# Side-chain replacements in a minibinder against a nucleoside deaminase

The target was a nucleoside deaminase from a Microbacteriaceae bacterium.

Target sequence: MEFKPGDIFTTDEEKMSVAIAEAHLGLSEGGIPIGAALFDKDGVLLGSGHNLRVQQGDASMHGETSAFRNAGRQRSYKNVTLATSLSPCWYCSGLIRQFNIGRLLVGDDINFKGGQDWVQEHGCDVTVMNDPGLIKVMGDFIIANPTLWNEDIGED

Starting binder sequence: NSTEYYLEFAKAQILKQKLLIEEAKKENKKKDAEIREKRLESLKKLSLFFAKEYLKYKEEEAKQ

Predicted complex (target, then binder):
């Protein structure tokens, strides 16, 4: 991945573009196209990642958890923006709540909607962008890969 | 095609940032110009990524 901690992305569209780029990379690797990235108050990239269920055989590595791990230890998340290509599941919403991540950008809450309302009710500033291109990519993936998708959301 | 959209978005932001860098240099704001140059490099990476994805899409289309 060409994006590195320290790169600067200041608008919501720029930040979501990093998450979308991660989703596309994940898809090209044969995985689920869900990406995420963390930014500090100045738009500096802290870390990015994508779903690694297939690539690493690790069900706990969603886009958000992958990005969070790659961002490394931060002293505070109050002023951090998390951009995610898909609405965070309950597990990842718990991560947002536990560390009081200050802002959440959601690329797609059409194909899946998890805990975004819950985190919003408890202090997270949530913006839903519903990018049409991203919705199509995720939607097409779900149609083509229903078993893999159901596995990732705990369904049969 | 969403990769084409994000490529064009990145290109527009690159142009905007180049203009802001020239403005910062005219105002002798060296630190501001340096930060904007780093941001410009980030935008170039974004543009390159989506340009490569767009080319992959066109190559797959040509195989059909």
């Amino acid at each position: 991945m060409e994006f590195k901690p320290g790169d600067i992305f200041t608008t919501d569209e720029e930040k979501m573009s990093v998450a979308i780029a991660e989703a596309h990379l994940g898809l090209s690797e044969g995985g689920i196209p869900i990406g995420a990235a963390l930014f500090d108050k100045d738009g500096v990239l802290l870390g990015s990642g994508h779903n690694l269920r297939v690539q690493q055989g690790d069900a706990s590595m969603h886009g958000e958890t992958s990005a969070f791990r790659n961002a490394g230890r931060q002293r505070s998340y109050k002023n951090v923006t998390l951009a995610t290509s898909l609405s965070p599941c309950w597990y990842c919403s718990g991560l947002i709540r536990q560390f009081n991540i200050g802002r959440l950008l959601v690329g797609d809450d059409i194909n899946f909607k998890g805990g975004q309302d819950w985190v919003q009710e408890h202090g997270c500033d949530v913006t839903v962008m519903n990018d049409p291109g991203l919705i199509k990519v995720m939607g097409d993936f779900i149609i083509a890969n229903p078993t893999l998708w159901n596995e990732d959301i705990g369904e049969d | 095609n969403s990769t084409e959209y994000y490529l064009e978005f990145a290109k527009a932001q690159i142009l905007k940032q180049k203009l802001l860098i020239e403005e910062a240099k005219k105002e002798n704001k060296k630190k501001d110009a340096e930060i904007r140059e780093k941001r410009l490099e980030s935008l170039k990476k974004l543009s390159l990524f989506f340009a490569k994805e767009y080319l992959k899409y066109k190559e797959e289309e040509a195989k059909q």

All structures and effects on binding were computed, not measured.

## 1. p.Leu48Tyr

Leu48, in the binder's second helix, had no consistent contact with the target. With tyrosine there, predicted binding was essentially unchanged, and the starting binder remained the parent sequence. The longer side chain reached target Glu2, but this apparently peripheral contact added little.

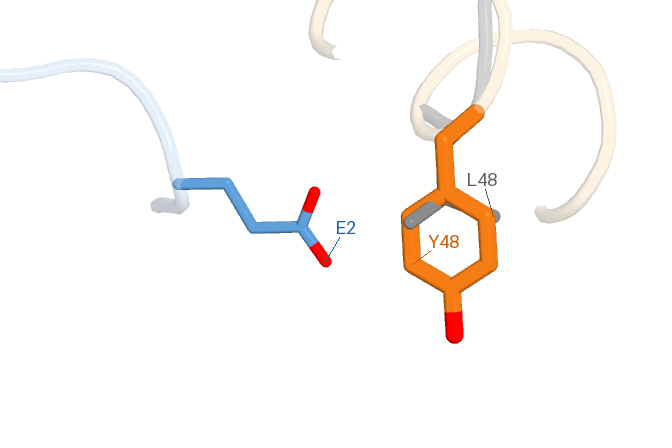
Close-up of p.Leu48Tyr and target Glu2, with the old side chain in gray, the new one in orange and target residues in blue. Throughout, dashed lines are the polar contacts of just the one model drawn; a bond that most other predictions lack is treated as absent in the text.

## 2. p.Lys45Met

Binder Lys45, also in the second helix, lay against target Phe3 and formed a salt bridge with target Asp7, although it was near the like-charged target Lys4. Methionine reduced predicted binding and was not retained. No reliable binding mode emerged. Methionine is long but uncharged, so the salt bridge probably mattered more than any repulsion from Lys4.

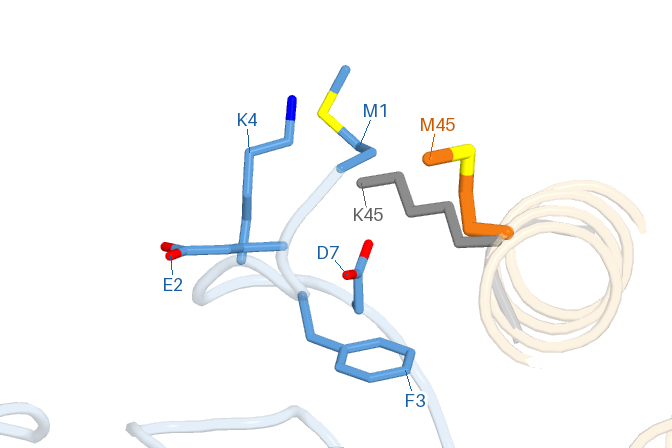
Replacement p.Lys45Met beside target Phe3, Lys4 and Asp7.

## 3. p.Thr3Asp/p.Lys45Glu/p.Phe50Leu

Thr3, in the binder's first helix, only grazed target His24. In the second helix, Lys45 paired with target Asp7, and Phe50 covered target Ile20 and Ala21. Predicted binding was greatly reduced, and the candidate was discarded. It could not be placed with confidence. Glutamate facing Asp7 was a plausible liability, but the three effects could not be separated.

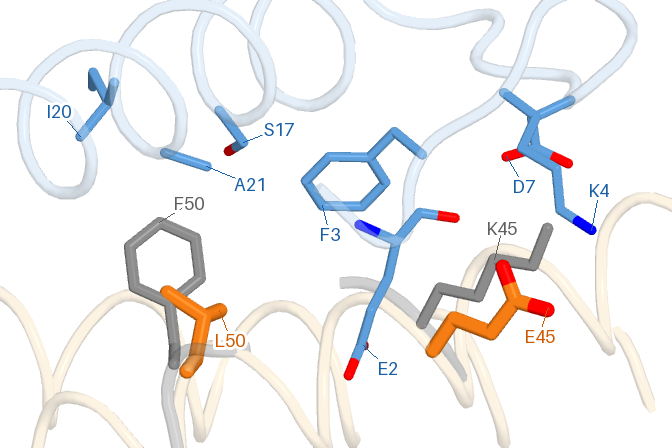
Replacements p.Lys45Glu/p.Phe50Leu overlaid on the parent pose, near target Asp7, Ile20 and Ala21.

## 4. p.Ile21Val

Ile21, in the binder's first helix, made no persistent target contact. Shortening it to valine improved predicted binding, and this candidate became the parent sequence. Val21 did not engage the target either, but binder Ser42 gained a hydrogen bond to target Asp7, and binder Phe50 reached target Ser17. The effect was presumably indirect, perhaps through adjusted packing of the binder's helices.

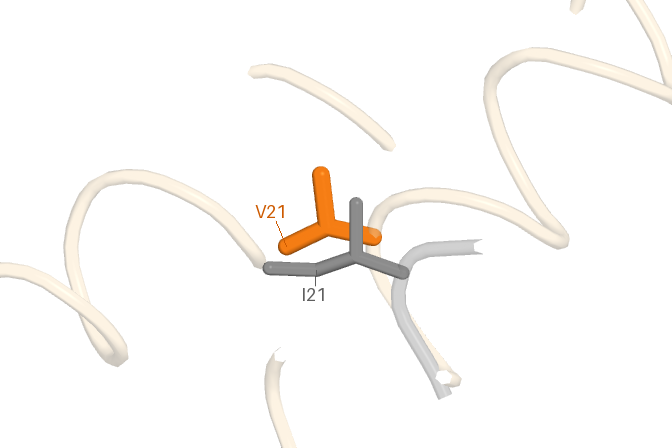
Replacement p.Ile21Val, with no target residue close enough to be drawn.

## 5. p.Ser2Pro

Ser2, at the start of the binder's first helix, rested on target Gly133. Proline left predicted binding about the same and was not adopted. It kept the Gly133 contact. Proline is often tolerated in the first turn of a helix, where a backbone amide hydrogen is not needed.

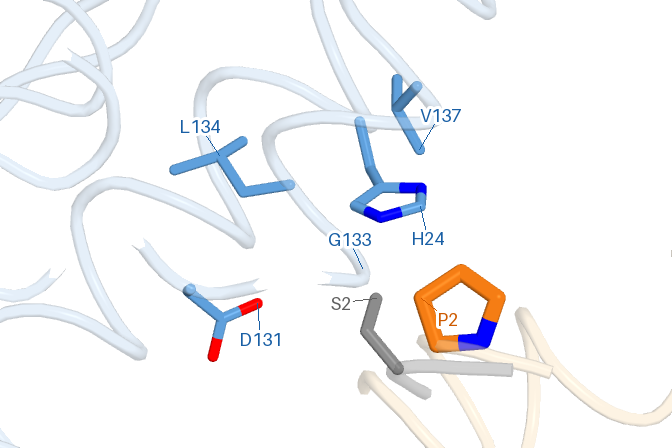
Replacement p.Ser2Pro near target Asp131, Gly133 and Val137.

## 6. p.Ser42Val

Ser42, in the binder's second helix, fitted against target loop residues Asp7, Ile8 and Phe9, hydrogen-bonding to Asp7 and the Ile8 backbone. Valine was expected to hurt binding severely and was rejected. The binder shifted, leaving Val42 against target Glu14. Despite new contacts elsewhere, binder Phe9 lost target Glu13 and Glu14, and binder Arg39 lost target Ile8. A branched side chain without a hydroxyl probably could not fit this close polar site.

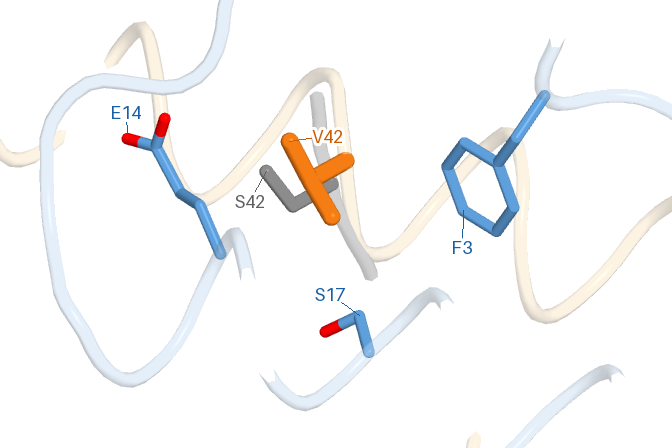
Replacement p.Ser42Val, with the old binder overlaid on the new pose, near target Phe3, Glu14 and Ser17.

## 7. p.Gln17Arg

Gln17, in the binder's first helix, had no stable partner on the target. Arginine caused a large reduction in predicted binding, so the parent sequence stood. Arg17 formed a salt bridge with target Glu14, and the second helix gained contacts with target Met1 and Glu2. However, binder Ser42 lost its hydrogen bond to target Asp7, and binder Phe50 left target Ser17. Competition with binder Arg39 for Glu14 was possible, but the contacts did not fully explain so large a loss.

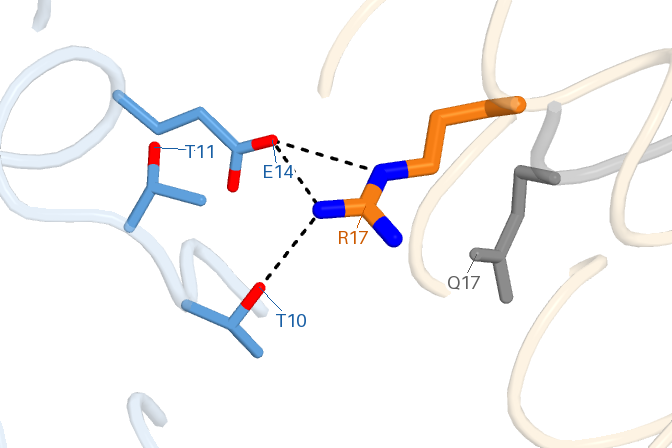
Replacement p.Gln17Arg beside target Thr10, Thr11 and Glu14.

## 8. p.Tyr6Asn/p.Ser42Ile/p.Phe49Tyr

Binder Tyr6, in the first helix, touched target Ser17 and Ile20 and hydrogen-bonded to target Asp131. In the second helix, Ser42 held the target loop at Asp7 and Ile8, while Phe49 contacted target Ala21, His24 and Leu25. Together, the replacements sharply reduced predicted binding and were dropped. The binding mode was uncertain. Isoleucine at position 42 resembled the unfavorable valine, although the other replacements may also have contributed.

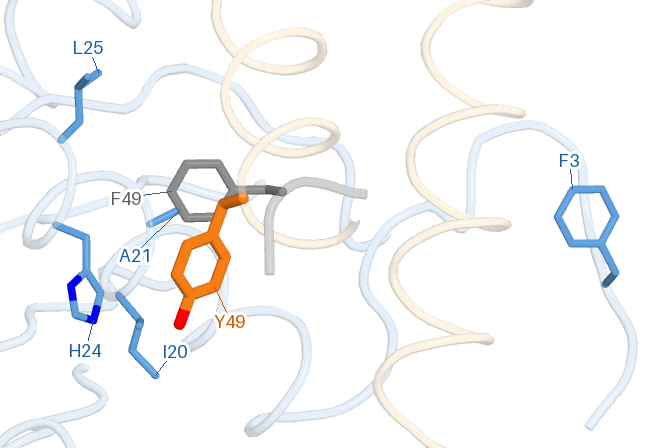
Replacement p.Phe49Tyr near target Ala21, His24 and Leu25.

## 9. p.Ser42Trp

Binder Ser42, with its hydrogen bonds to target Asp7 and Ile8, was next replaced by tryptophan alone. Predicted binding was again greatly reduced, and serine was kept. No dependable pose was found. As with valine and isoleucine, added bulk and loss of the hydroxyl were the likely problems.

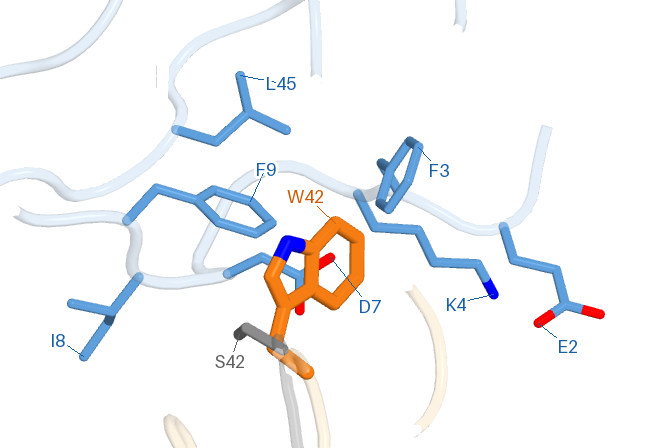
Replacement p.Ser42Trp overlaid on the parent pose, beside target Asp7, Ile8 and Phe9.

## 10. p.Phe49Met

The ring of binder Phe49 lay on target helix residues Ala21, His24 and Leu25. Methionine was expected to hurt binding and was not carried forward. Met49 contacted target Phe3 instead, while binder Lys45 lost that contact and binder Thr3 settled against target His24. A flexible chain apparently covered the helical patch less well than a flat ring.

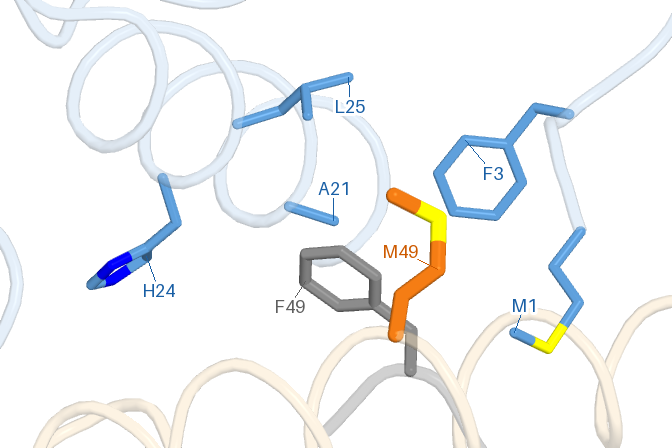
Replacement p.Phe49Met among target Phe3, Ala21, His24 and Leu25.

## 11. p.Arg39Asp

Arg39, in the binder's second helix, packed against target Ile8 and Thr10, hydrogen-bonded to Thr10 and formed a salt bridge with target Glu14. Aspartate reduced predicted binding drastically and was rejected. The complex could not be modelled reliably. A short acidic side chain would probably lose these interactions and repel Glu14.

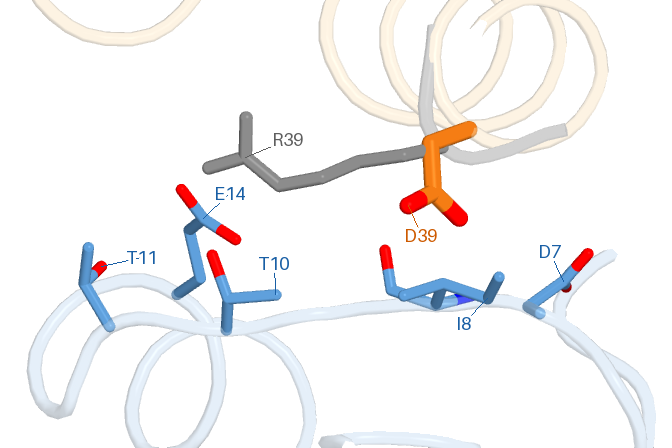
Replacement p.Arg39Asp overlaid on the parent pose, near target Ile8, Thr10 and Glu14.

## 12. p.Leu43Met/p.Lys45Ala/p.Phe50Tyr

Along the binder's second helix, Leu43 touched target Glu14, and Phe50 touched target Ser17 and Ile20. Lys45 contacted target Phe3, the Glu2 backbone and, through its salt bridge, Asp7. This candidate was expected to hurt binding considerably and was set aside. Its placement was unresolved. Losing the Lys45 charge was consistent with earlier results, but no single replacement could be held responsible.

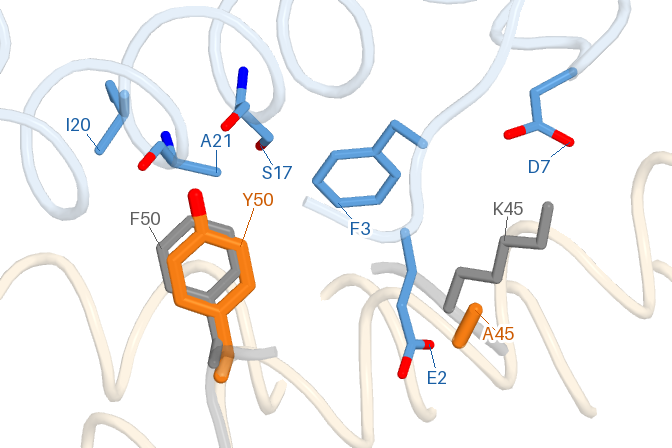
Replacements p.Lys45Ala/p.Phe50Tyr overlaid on the parent pose, near target Asp7, Ser17 and Ile20.

## 13. p.Tyr6Trp

Binder Tyr6 spanned target Ser17, Ile20 and Asp131, with a hydrogen bond to the last. Predicted binding was improved by tryptophan, which entered the parent sequence. Trp6 lacked that hydrogen bond but kept all three neighbors and added target Glu13. Binder Gln13 also gained a hydrogen bond to target Glu14. Broader coverage by the larger ring probably contributed.

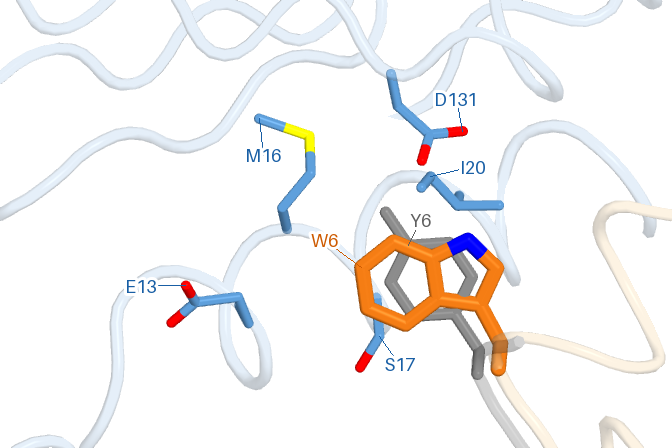
Replacement p.Tyr6Trp among target Glu13, Ser17, Ile20 and Asp131.

## 14. p.Arg39Lys

Binder Arg39 linked target Ile8, Thr10 and Glu14. Lysine was expected to help binding, and the parent sequence was updated. Lys39 preserved the Ile8 contact, the Thr10 hydrogen bond and the Glu14 salt bridge, while binder Phe50 lost target Ser17. Compared with aspartate, this supported a need for positive charge, although the contacts did not explain lysine's advantage over arginine.

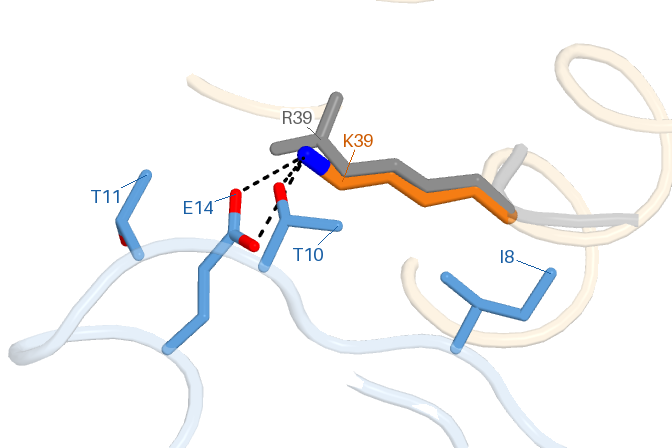
Replacement p.Arg39Lys beside target Ile8, Thr10 and Glu14.

## 15. p.Ser2Pro/p.Thr3Leu/p.Gln13Phe

In the binder's first helix, Ser2 touched target Gly133, Thr3 brushed target His24, and Gln13 hydrogen-bonded to target Glu14. The combination improved predicted binding and became the parent sequence.

Pro2 now contacted target Gly133 and Val137, Leu3 packed against target His24, and Phe13 lay across target Glu13 and Glu14. Binder Tyr5 reached target Pro132. Binder Trp6 exchanged target Glu13 and Ser17 for Gly133 and a hydrogen bond to Asp131, and binder Phe9 lost target Glu13. Greater nonpolar coverage plausibly helped. Proline alone had been neutral in an earlier background, and individual contributions remained unknown.

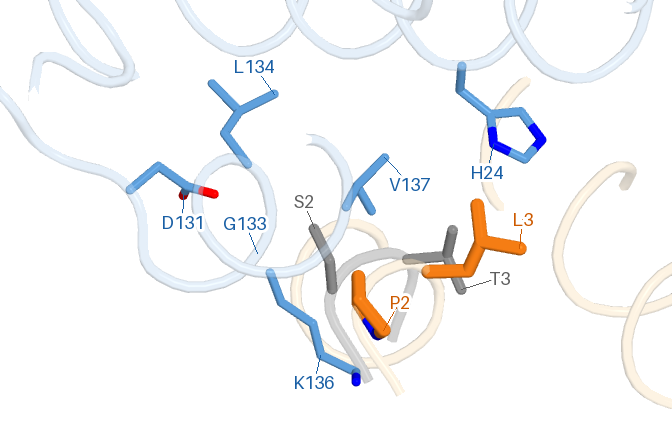
Replacements p.Ser2Pro/p.Thr3Leu near target His24, Gly133 and Val137.

## 16. p.Glu53Asn

Glu53, in the binder's second helix, lay against target His24 and hydrogen-bonded to it. Predicted binding was practically unchanged with asparagine, and glutamate was retained. Asn53 made the same interactions, suggesting that a hydrogen-bonding group sufficed without a negative charge.

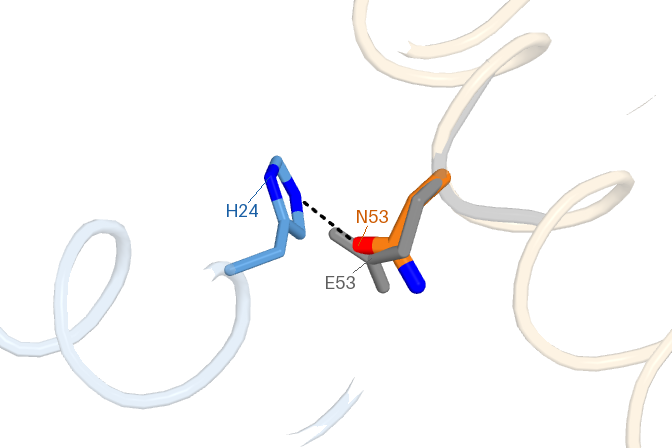
Replacement p.Glu53Asn beside target His24.

## 17. p.Phe50Tyr

Binder Phe50 covered target Ile20 and Ala21. Adding a hydroxyl greatly reduced predicted binding, and the parent sequence was kept. Tyr50 preserved both contacts and hydrogen-bonded to the target backbone at Ser17 and Ala21, but binder Tyr5 lost target Pro132 and binder Phe49 lost target His24. Burying a polar group against an already hydrogen-bonded helix may have been costly and displaced neighboring side chains.

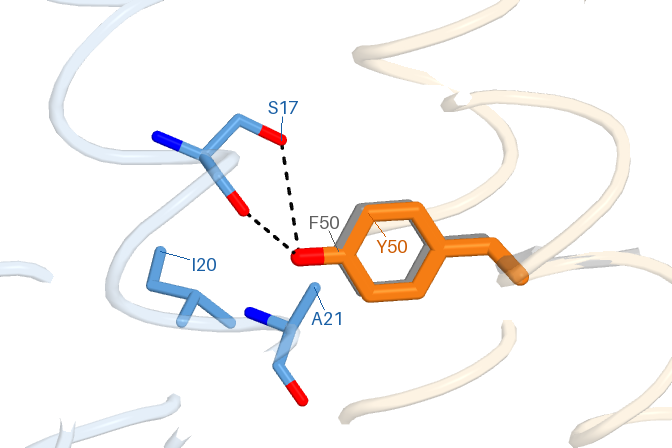
Replacement p.Phe50Tyr beside target Ser17, Ile20 and Ala21.

## Final design and interface preferences

Candidate 15 was the best overall, carrying p.Ser2Pro/p.Thr3Leu/p.Tyr6Trp/p.Gln13Phe/p.Ile21Val/p.Arg39Lys. Its predicted binding was greatly improved over the start, and its interface was modelled with confidence.

Final binder sequence: NPLEYWLEFAKAFILKQKLLVEEAKKENKKKDAEIREKKLESLKKLSLFFAKEYLKYKEEEAKQ

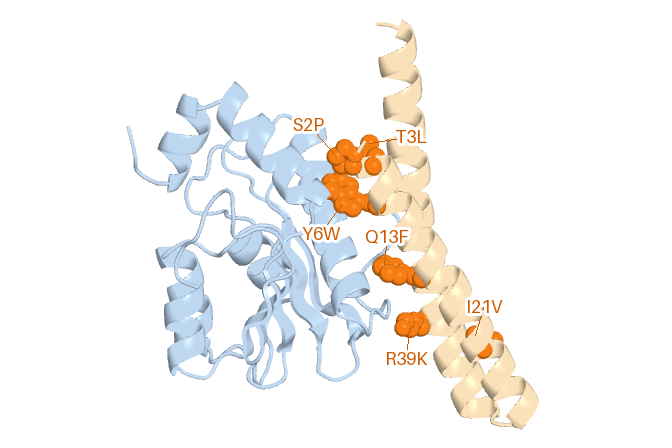
The final complex, with the target in pale blue, the binder in pale orange and side chains differing from the start as orange spheres.

In the binder's second helix, the predictions favored positive charges at positions 39 and 45, facing target Glu14 and Asp7, with lysine preferred at 39. Between them, position 42 favored a small hydrogen-bonding serine against the target loop. Phenylalanines at 49 and 50 suited the target helix around Ile20, Ala21 and His24. Binder Leu43 and Leu46 added packing near target Phe9, although neither was varied alone, and position 53 accepted either polar partner tried against target His24.

In the first helix, the predictions favored tryptophan at position 6, between target Ile20 and Asp131, and valine at 21, away from the interface. Binder Pro2, Leu3 and Phe13 were favored as a group.

The modelled results argued against removing either positive charge, enlarging position 42, placing methionine at 49 or adding a hydroxyl at 50. As binder Arg17 and Tyr50 showed, a new salt bridge or hydrogen bond could accompany much weaker predicted binding when established contacts were lost.